Side-chain swaps in a nanobody directed at a Chloroflexota acetyltransferase domain

The target was an N-acetyltransferase domain-containing protein from Chloroflexota: MTRIQYTETDQQGLDLIGALWQKLNEHHKVRSQQFESHYDKMTFEMRKEELLDKSEKGTMRIDLARDVNTGKLVGYCVSTVSRDRQGEIESIYIETDYRRSGIGDSFMKRALRWMDDLSVTKIKLEVGVGNEEVFAFYKLYDFYPRSTILWQVETREADKTG

The starting nanobody, numbered sequentially along its chain, was: QVQLQESGGGLVQPGGSLRLSCAASGSFDLGFSMGWYRQDPGKGRELVALIYDGEDTYYAGSVKGRFTISRDNAKNTVYLEMSSLKPEDTAVYYCNAGVFGENNRAAAFWGQGTQVTVSS

Computed backbone of the complex, before any changes:
Amino acid sequence: MTRIQYTETDQQGLDLIGALWQKLNEHHKVRSQQFESHYDKMTFEMRKEELLDKSEKGTMRIDLARDVNTGKLVGYCVSTVSRDRQGEIESIYIETDYRRSGIGDSFMKRALRWMDDLSVTKIKLEVGVGNEEVFAFYKLYDFYPRSTILWQVETREADKTG
Amino acid sequence: QVQLQESGGGLVQPGGSLRLSCAASGSFDLGFSMGWYRQDPGKGRELVALIYDGEDTYYAGSVKGRFTISRDNAKNTVYLEMSSLKPEDTAVYYCNAGVFGENNRAAAFWGQGTQVTVSS
Repeated sequence: MTRIQYTETDQQGLDLIGALWQKLNEHHKVRSQQFESHYDKMTFEMRKEELLDKSEKGTMRIDLARDVNTGKLVGYCVSTVSRDRQGEIESIYIETDYRRSGIGDSFMKRALRWMDDLSVTKIKLEVGVGNEEVFAFYKLYDFYPRSTILWQVETREADKTG
Repeated sequence: QVQLQESGGGLVQPGGSLRLSCAASGSFDLGFSMGWYRQDPGKGRELVALIYDGEDTYYAGSVKGRFTISRDNAKNTVYLEMSSLKPEDTAVYYCNAGVFGENNRAAAFWGQGTQVTVSS
């Protein structure tokens, strides 16, 4: 039986997710179709700066999942709450071999409980193109697509002639 | 109580190599991560590399392919093998240990720092 220990930290522990974040970023790159270049340019340092900017304007919670038997860090969830009490689940990653162990549900319940304790009522998350299979998971917590953001591919010099 | 002691810093020419060591002492089993940060004067500390329980590693983009982090659990020591050093690698390098603290909260310990200077 796999035993999972959950640990909470704040933005001071953000560096701890670096290795797992790189795996998540590679997953997104492979599945992103026209936007592989975008994910190739993304570094953990850049993402960390974005998240720290959000925490200066609000607060951050990081949940970590560790396999008790091996000591391995096998998942994380980063959540933020803005000064205007808007919540966001910024990033979730779980190692492939540990999916179907209830870790995703535990992360969501912890994040949503934290936001409820802070009286947050507006909560969002983003799903990258190519990763839409997770909609069924997030639907369990009443998340539904509301809008879609489209980006122009970064070859705009060619576009200026059309 | 955890104490971290760095060694191995010094002056090296561009393209050279150094090996930093960080010996941990006190009451802990190396924790769930150890790593190296560096700091330029007047700036915050920058993460360079981490090594976790369970063998995963992380490297900052600026050092990936040039630096290698490793640990020796028998000696409670983490190493940073630095090669192809550049002037921009000049900094004070700090050892860091992340441990599980009380009440399921992470805690961090820091060494005193060791100077690395890469002169052109």

All structures and statements about binding here came from computation, not from experimental measurement.

The first variant, p.Tyr52Ser/p.Gly54Arg/p.Tyr58Thr, was expected to weaken binding. In the binder's CDR2, Tyr52 had hydrogen-bonded to the backbone of target Leu16, while Tyr58 had covered target Gly18, Ala19, Gln22 and Phe44 and hydrogen-bonded to Glu45. The variant could not be placed reliably. Losing two rings, or bringing arginine near target Lys72, may have been responsible.

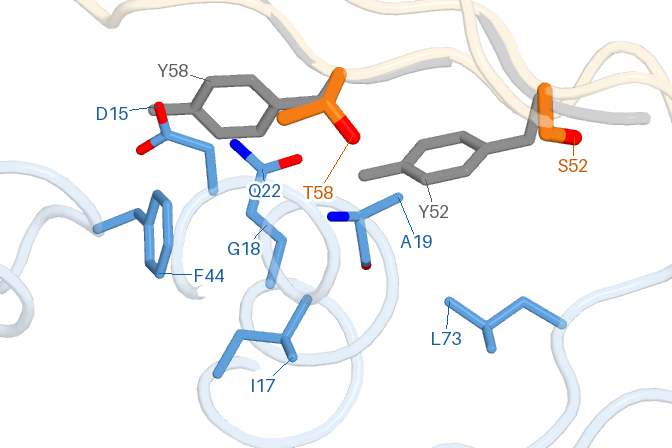
Swaps p.Tyr52Ser/p.Tyr58Thr, overlaid on the earlier pose near target Gly18, Ala19 and Gln22, with old side chains gray, new ones orange and target residues blue. Each close-up shows one of several predicted models, with close polar atoms joined by dashes; only those that persist from model to model count as bonds in the text.

The CDR3 pair p.Phe100Tyr/p.Asn104Glu was predicted to be affinity-reducing. Binder Phe100 had rested against target Thr7 and Arg66, and Asn104 had paired backbones with target Glu8. No dependable pose emerged. A new glutamate beside Glu8 could have been repelled, although neither swap was tested alone.

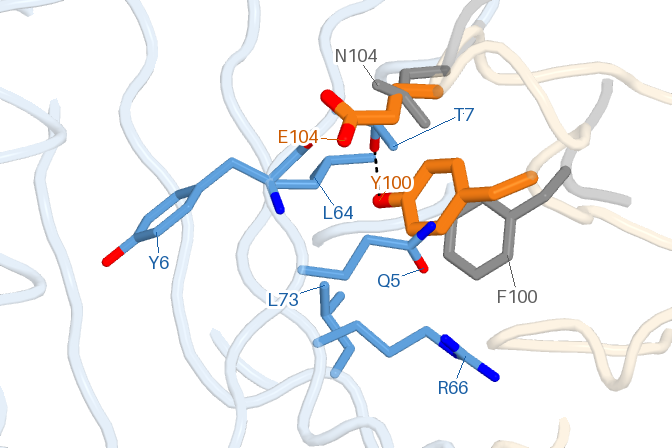
Swaps p.Phe100Tyr/p.Asn104Glu near target Tyr6, Thr7 and Arg66.

With p.Ala106Val, also in CDR3, predicted affinity rose. The alanine had only grazed target Leu16 and residues 7 to 9, whereas valine packed against Leu16, probably filling a nonpolar gap. Binder Phe32 also gained contact with target Leu64. This variant became the working design.

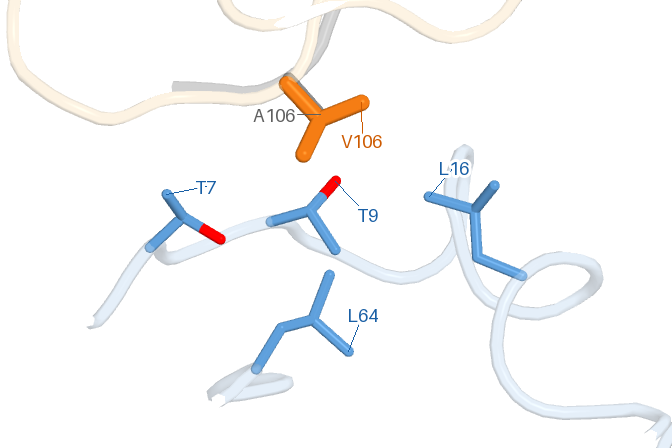
Swap p.Ala106Val near target Thr9, Leu16 and Leu64.

The variant p.Phe32Asp/p.Tyr52Leu/p.Arg105Ile was expected to weaken binding greatly, and its pose was uncertain. Phe32, in the binder's CDR1, had lain against target Leu16, Leu64, Arg66 and Leu73, a largely nonpolar site that would poorly suit aspartate. The swaps also removed the hydrogen bond from binder Tyr52 and the salt bridge from binder Arg105 to target Glu8, so no single cause could be assigned.

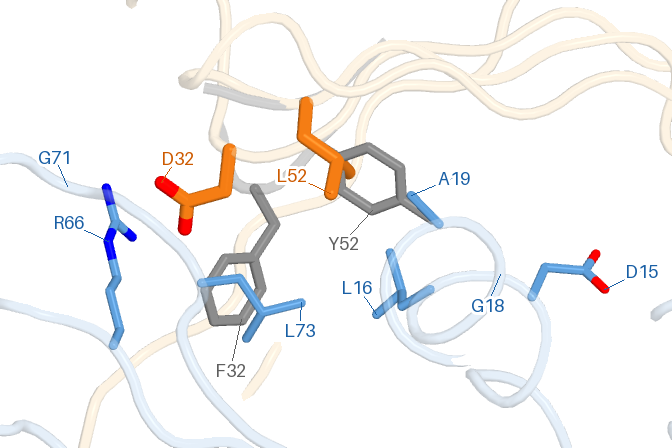
Swaps p.Phe32Asp/p.Tyr52Leu, overlaid on the earlier pose near target Leu16, Arg66 and Leu73.

On its own, p.Arg105Tyr was predicted to be strongly affinity-reducing. Uncharged tyrosine could not reproduce the salt bridge to target Glu8, and no trustworthy complex was obtained, suggesting that this acidic edge favored a positive partner.

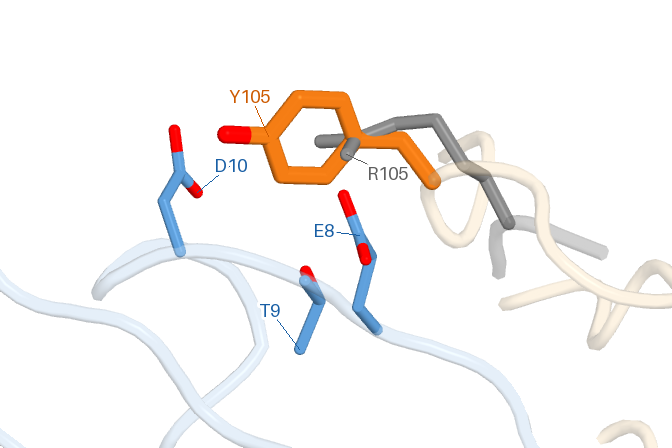
Swap p.Arg105Tyr near target Glu8, Thr9 and Asp10.

When the binder carried p.Arg105His instead, its computed affinity fell. Histidine, shorter and mostly neutral, merely brushed target Thr7 and made no bridge to Glu8. The backbone bond from binder Asn104 to Glu8 and the salt bridge from binder Asp53 to target Arg66 also disappeared. Arginine thus seemed to help hold the loop in place, and it was retained.

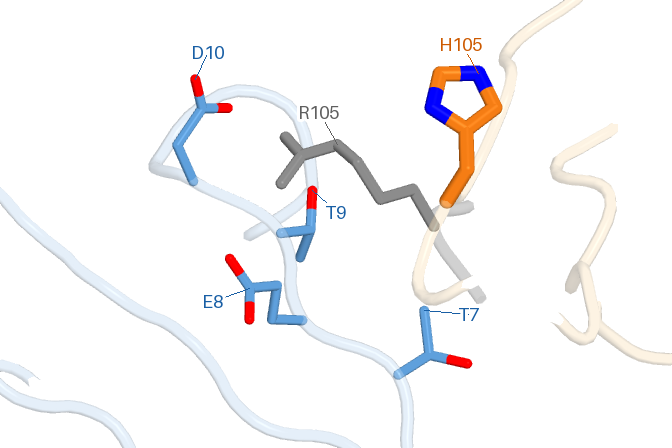
Swap p.Arg105His near target Thr7, Glu8 and Asp10.

The pair p.Ser33Ala/p.Tyr52Leu was expected to improve binding. Binder position 33 hardly touched the target before or after. Leu52 gave up the tyrosine's hydrogen bond but packed against target Ala19, Leu20 and Leu73, nonpolar neighbors suited to an aliphatic side chain. Nearby, binder Leu50 reached target Leu16, and the backbone of binder Thr57 bonded to target Gln22. Their individual effects were unresolved, and both swaps entered the working design.

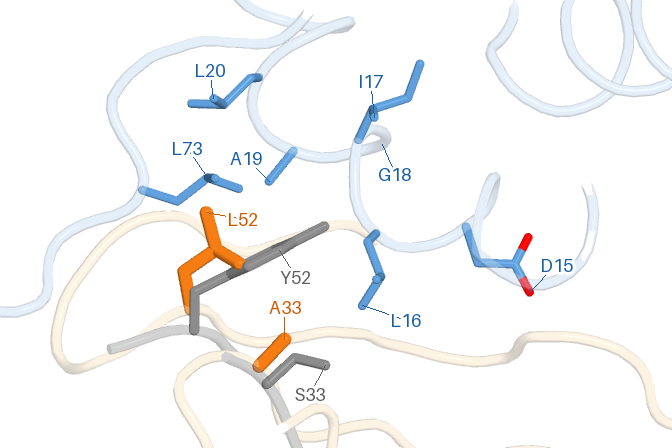
Swaps p.Ser33Ala/p.Tyr52Leu near target Ala19, Leu20 and Leu73.

The prediction for p.Tyr58Asn/p.Phe100Leu was affinity-reducing. Binder Asn58 touched target Gly18 and bonded to the backbone of Asp15, but abandoned the tyrosine's contacts with Ala19, Gln22, Phe44 and Glu45. Binder Leu100 kept target Thr7 but not Arg66, and binder Asp56 lost its salt bridge to target Lys23.

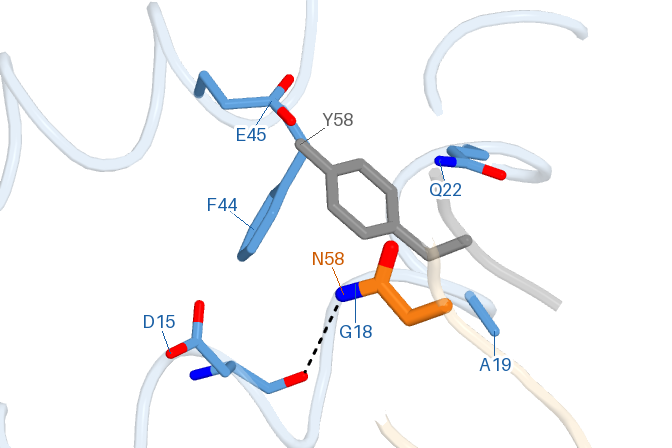
Swap p.Tyr58Asn near target Asp15, Gly18 and Phe44.

With p.Tyr58Asn alone, modelled affinity also fell. Here the asparagine packed against target Gly18 and Ala19 and hydrogen-bonded to Gln22, yet still missed Phe44 and Glu45. A small polar amide apparently replaced the ring poorly on this helical surface.

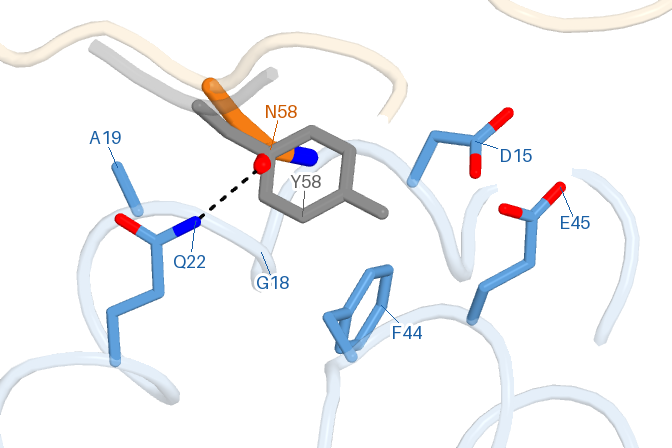
Swap p.Tyr58Asn near target Ala19, Gln22 and Glu45.

The variant p.Tyr58Arg/p.Tyr59Met/p.Arg105Ser was expected to weaken binding severely, and no convincing pose was found. Binder Tyr59 and Arg105 made only glancing contacts in the working design, whereas Tyr58 made broad ones. Loss of that ring was a plausible cause, but so was removal of the charge near target Glu8.

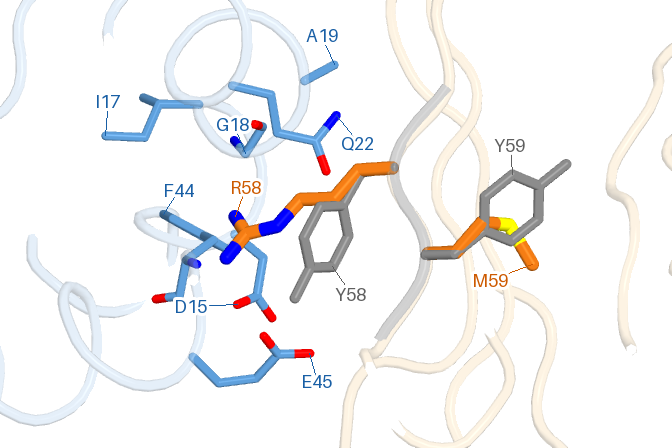
Swaps p.Tyr58Arg/p.Tyr59Met, overlaid on the earlier pose near target Gln22, Phe44 and Glu45.

The pair p.Tyr58Val/p.Phe100Ile was predicted to be roughly affinity-neutral. Binder Val58 kept only target Gly18, and Ile100 only Thr7. Binder Phe32 and Asp53 regained target Arg66, perhaps compensating, although the contacts did not fully explain the result. Tyr58 therefore appeared replaceable in some settings, but the working design stayed unchanged.

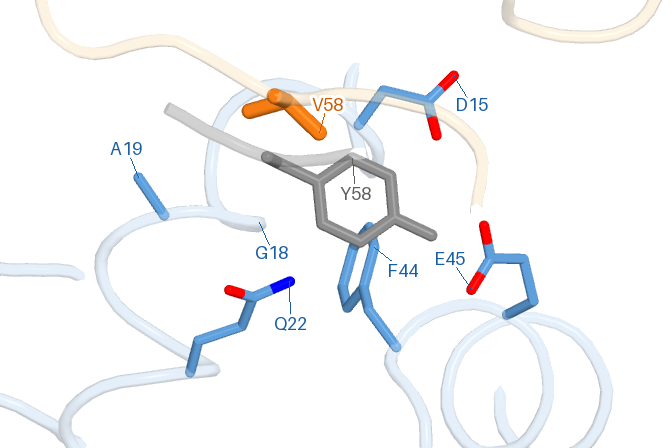
Swap p.Tyr58Val near target Gly18, Ala19 and Phe44.

Given p.Phe32Tyr, the binder's predicted affinity dropped. The phenylalanine had by then packed only against target Leu16, and tyrosine added Leu64, Arg66 and Leu73. However, binder Leu52 lost target Ala19, and binder Thr57 lost target Gln22. The contacts offered no clear explanation, though the added hydroxyl may have lacked a hydrogen-bond partner.

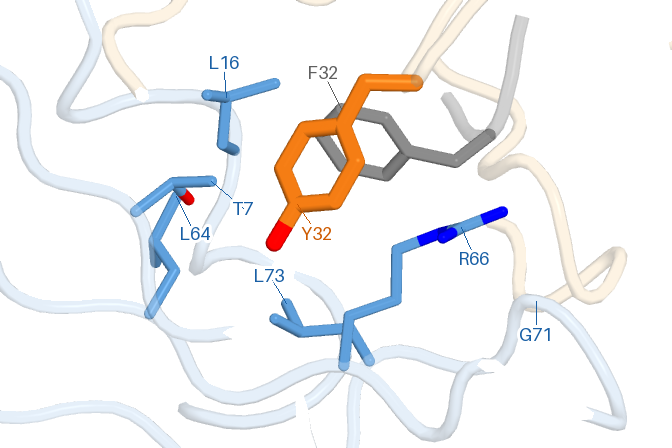
Swap p.Phe32Tyr near target Leu16, Leu64, Arg66 and Leu73.

The CDR2 swap p.Leu50Ala was expected to weaken binding greatly. The leucine had packed against target Leu16, and without it the binder could not be positioned with any certainty. Trimming it to a methyl group probably left a cavity in the middle of the interface.

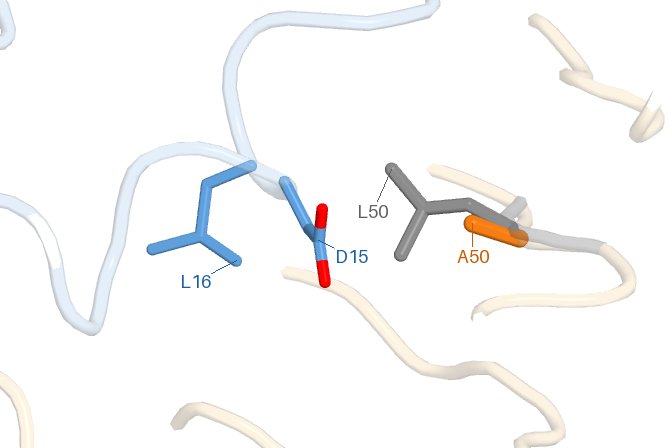
Swap p.Leu50Ala, overlaid on the earlier pose near target Asp15 and Leu16.

In CDR3, p.Gly98Tyr was predicted to be affinity-enhancing. The glycine had made no lasting contact, whereas the new ring packed against target Leu16, presumably burying more of its hydrophobic surface. Binder Phe32 and Phe100 also picked up target Arg66 and Gln5, respectively. Despite the loss of two CDR2 contacts, the swap was carried forward.

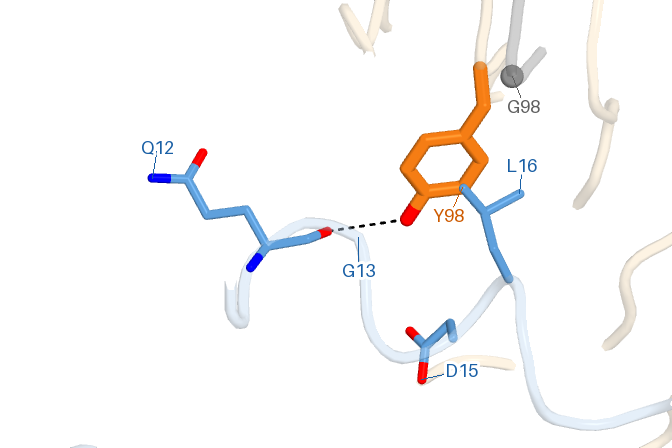
Swap p.Gly98Tyr near target Gly13, Asp15 and Leu16.

When the binder carried p.Leu30Thr/p.Phe32Tyr/p.Phe100Leu, its computed affinity rose. Binder Thr30 met target Arg66, where leucine had made no consistent contact, and Leu100 exchanged the phenylalanine's contacts with target Gln5 and Arg66 for Thr7. Binder Tyr32 kept the ring's packing, added target Leu73 and hydrogen-bonded to Thr7, giving it a partner absent when this swap was tried alone. Binder Arg105 also gained a salt bridge to target Asp10. No swap could be credited separately, and all three joined the working design.

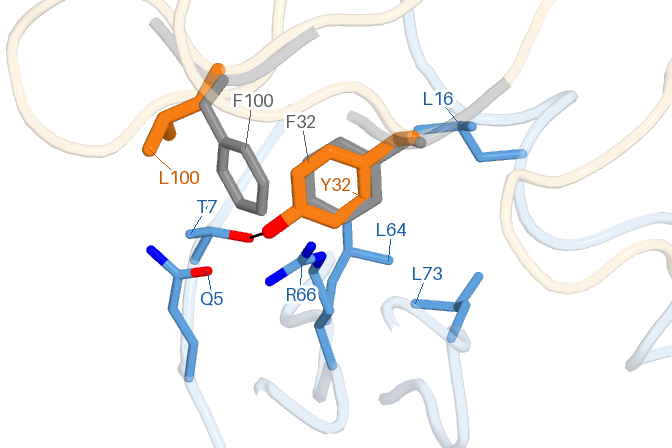
Swaps p.Phe32Tyr/p.Phe100Leu near target Thr7, Leu64 and Arg66.

The swap p.Tyr98Glu was expected to weaken binding sharply. The tyrosine had covered target Gly13 and Leu16, and glutamate retained only Leu16. Binder Thr30, Tyr37 and Leu100 each lost packing as well. A carboxylate was probably ill suited to a nonpolar spot close to target Asp15, and the swap was dropped.

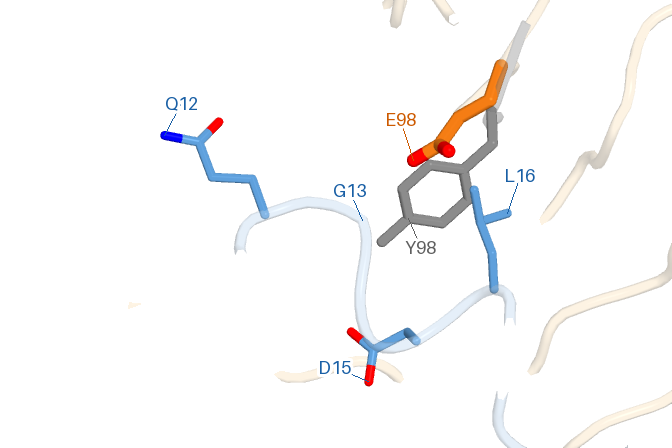
Swap p.Tyr98Glu near target Gly13, Asp15 and Leu16.

The best design overall carried p.Leu30Thr/p.Phe32Tyr/p.Ser33Ala/p.Tyr52Leu/p.Gly98Tyr/p.Phe100Leu/p.Ala106Val. It had a confidently modelled interface and was predicted to bind far better than the starting nanobody.

Its sequence was: QVQLQESGGGLVQPGGSLRLSCAASGSFDTGYAMGWYRQDPGKGRELVALILDGEDTYYAGSVKGRFTISRDNAKNTVYLEMSSLKPEDTAVYYCNAYVLGENNRVAAFWGQGTQVTVSS

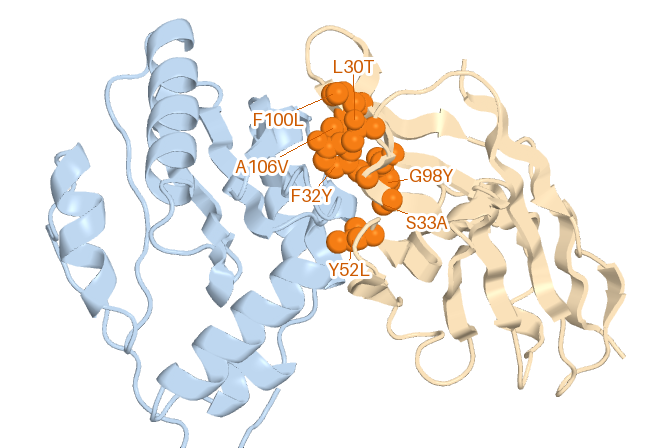
The whole final complex, with the target pale blue, the binder pale orange and side chains that differ from the start as orange spheres.

Overall, the predictions favored nonpolar cover for target Leu16, Leu64 and Leu73, supplied by an aromatic ring at binder position 98, valine at 106, leucine at 52 and a ring at 32. Tyrosine at 32 was favored only in a combination where it bonded to target Thr7. Leucine at binder position 50 was also preferred to alanine, although its direct packing had faded by the final model.

Around this core, the predictions favored binder Arg105 facing target Glu8 and Asp10, with binder residues 104 and 106 pairing backbones with Glu8. Binder Tyr58 spanned the surface from target Gly18 to Glu45, while the untested binder residues Tyr37 and Asp56 maintained polar links to target Asp15 and Lys23. The changes to avoid, on these predictions, were an acidic side chain at binder position 98 and possibly at 32 or 104, a small polar residue at 58, truncation at 50 and loss of the positive charge at 105.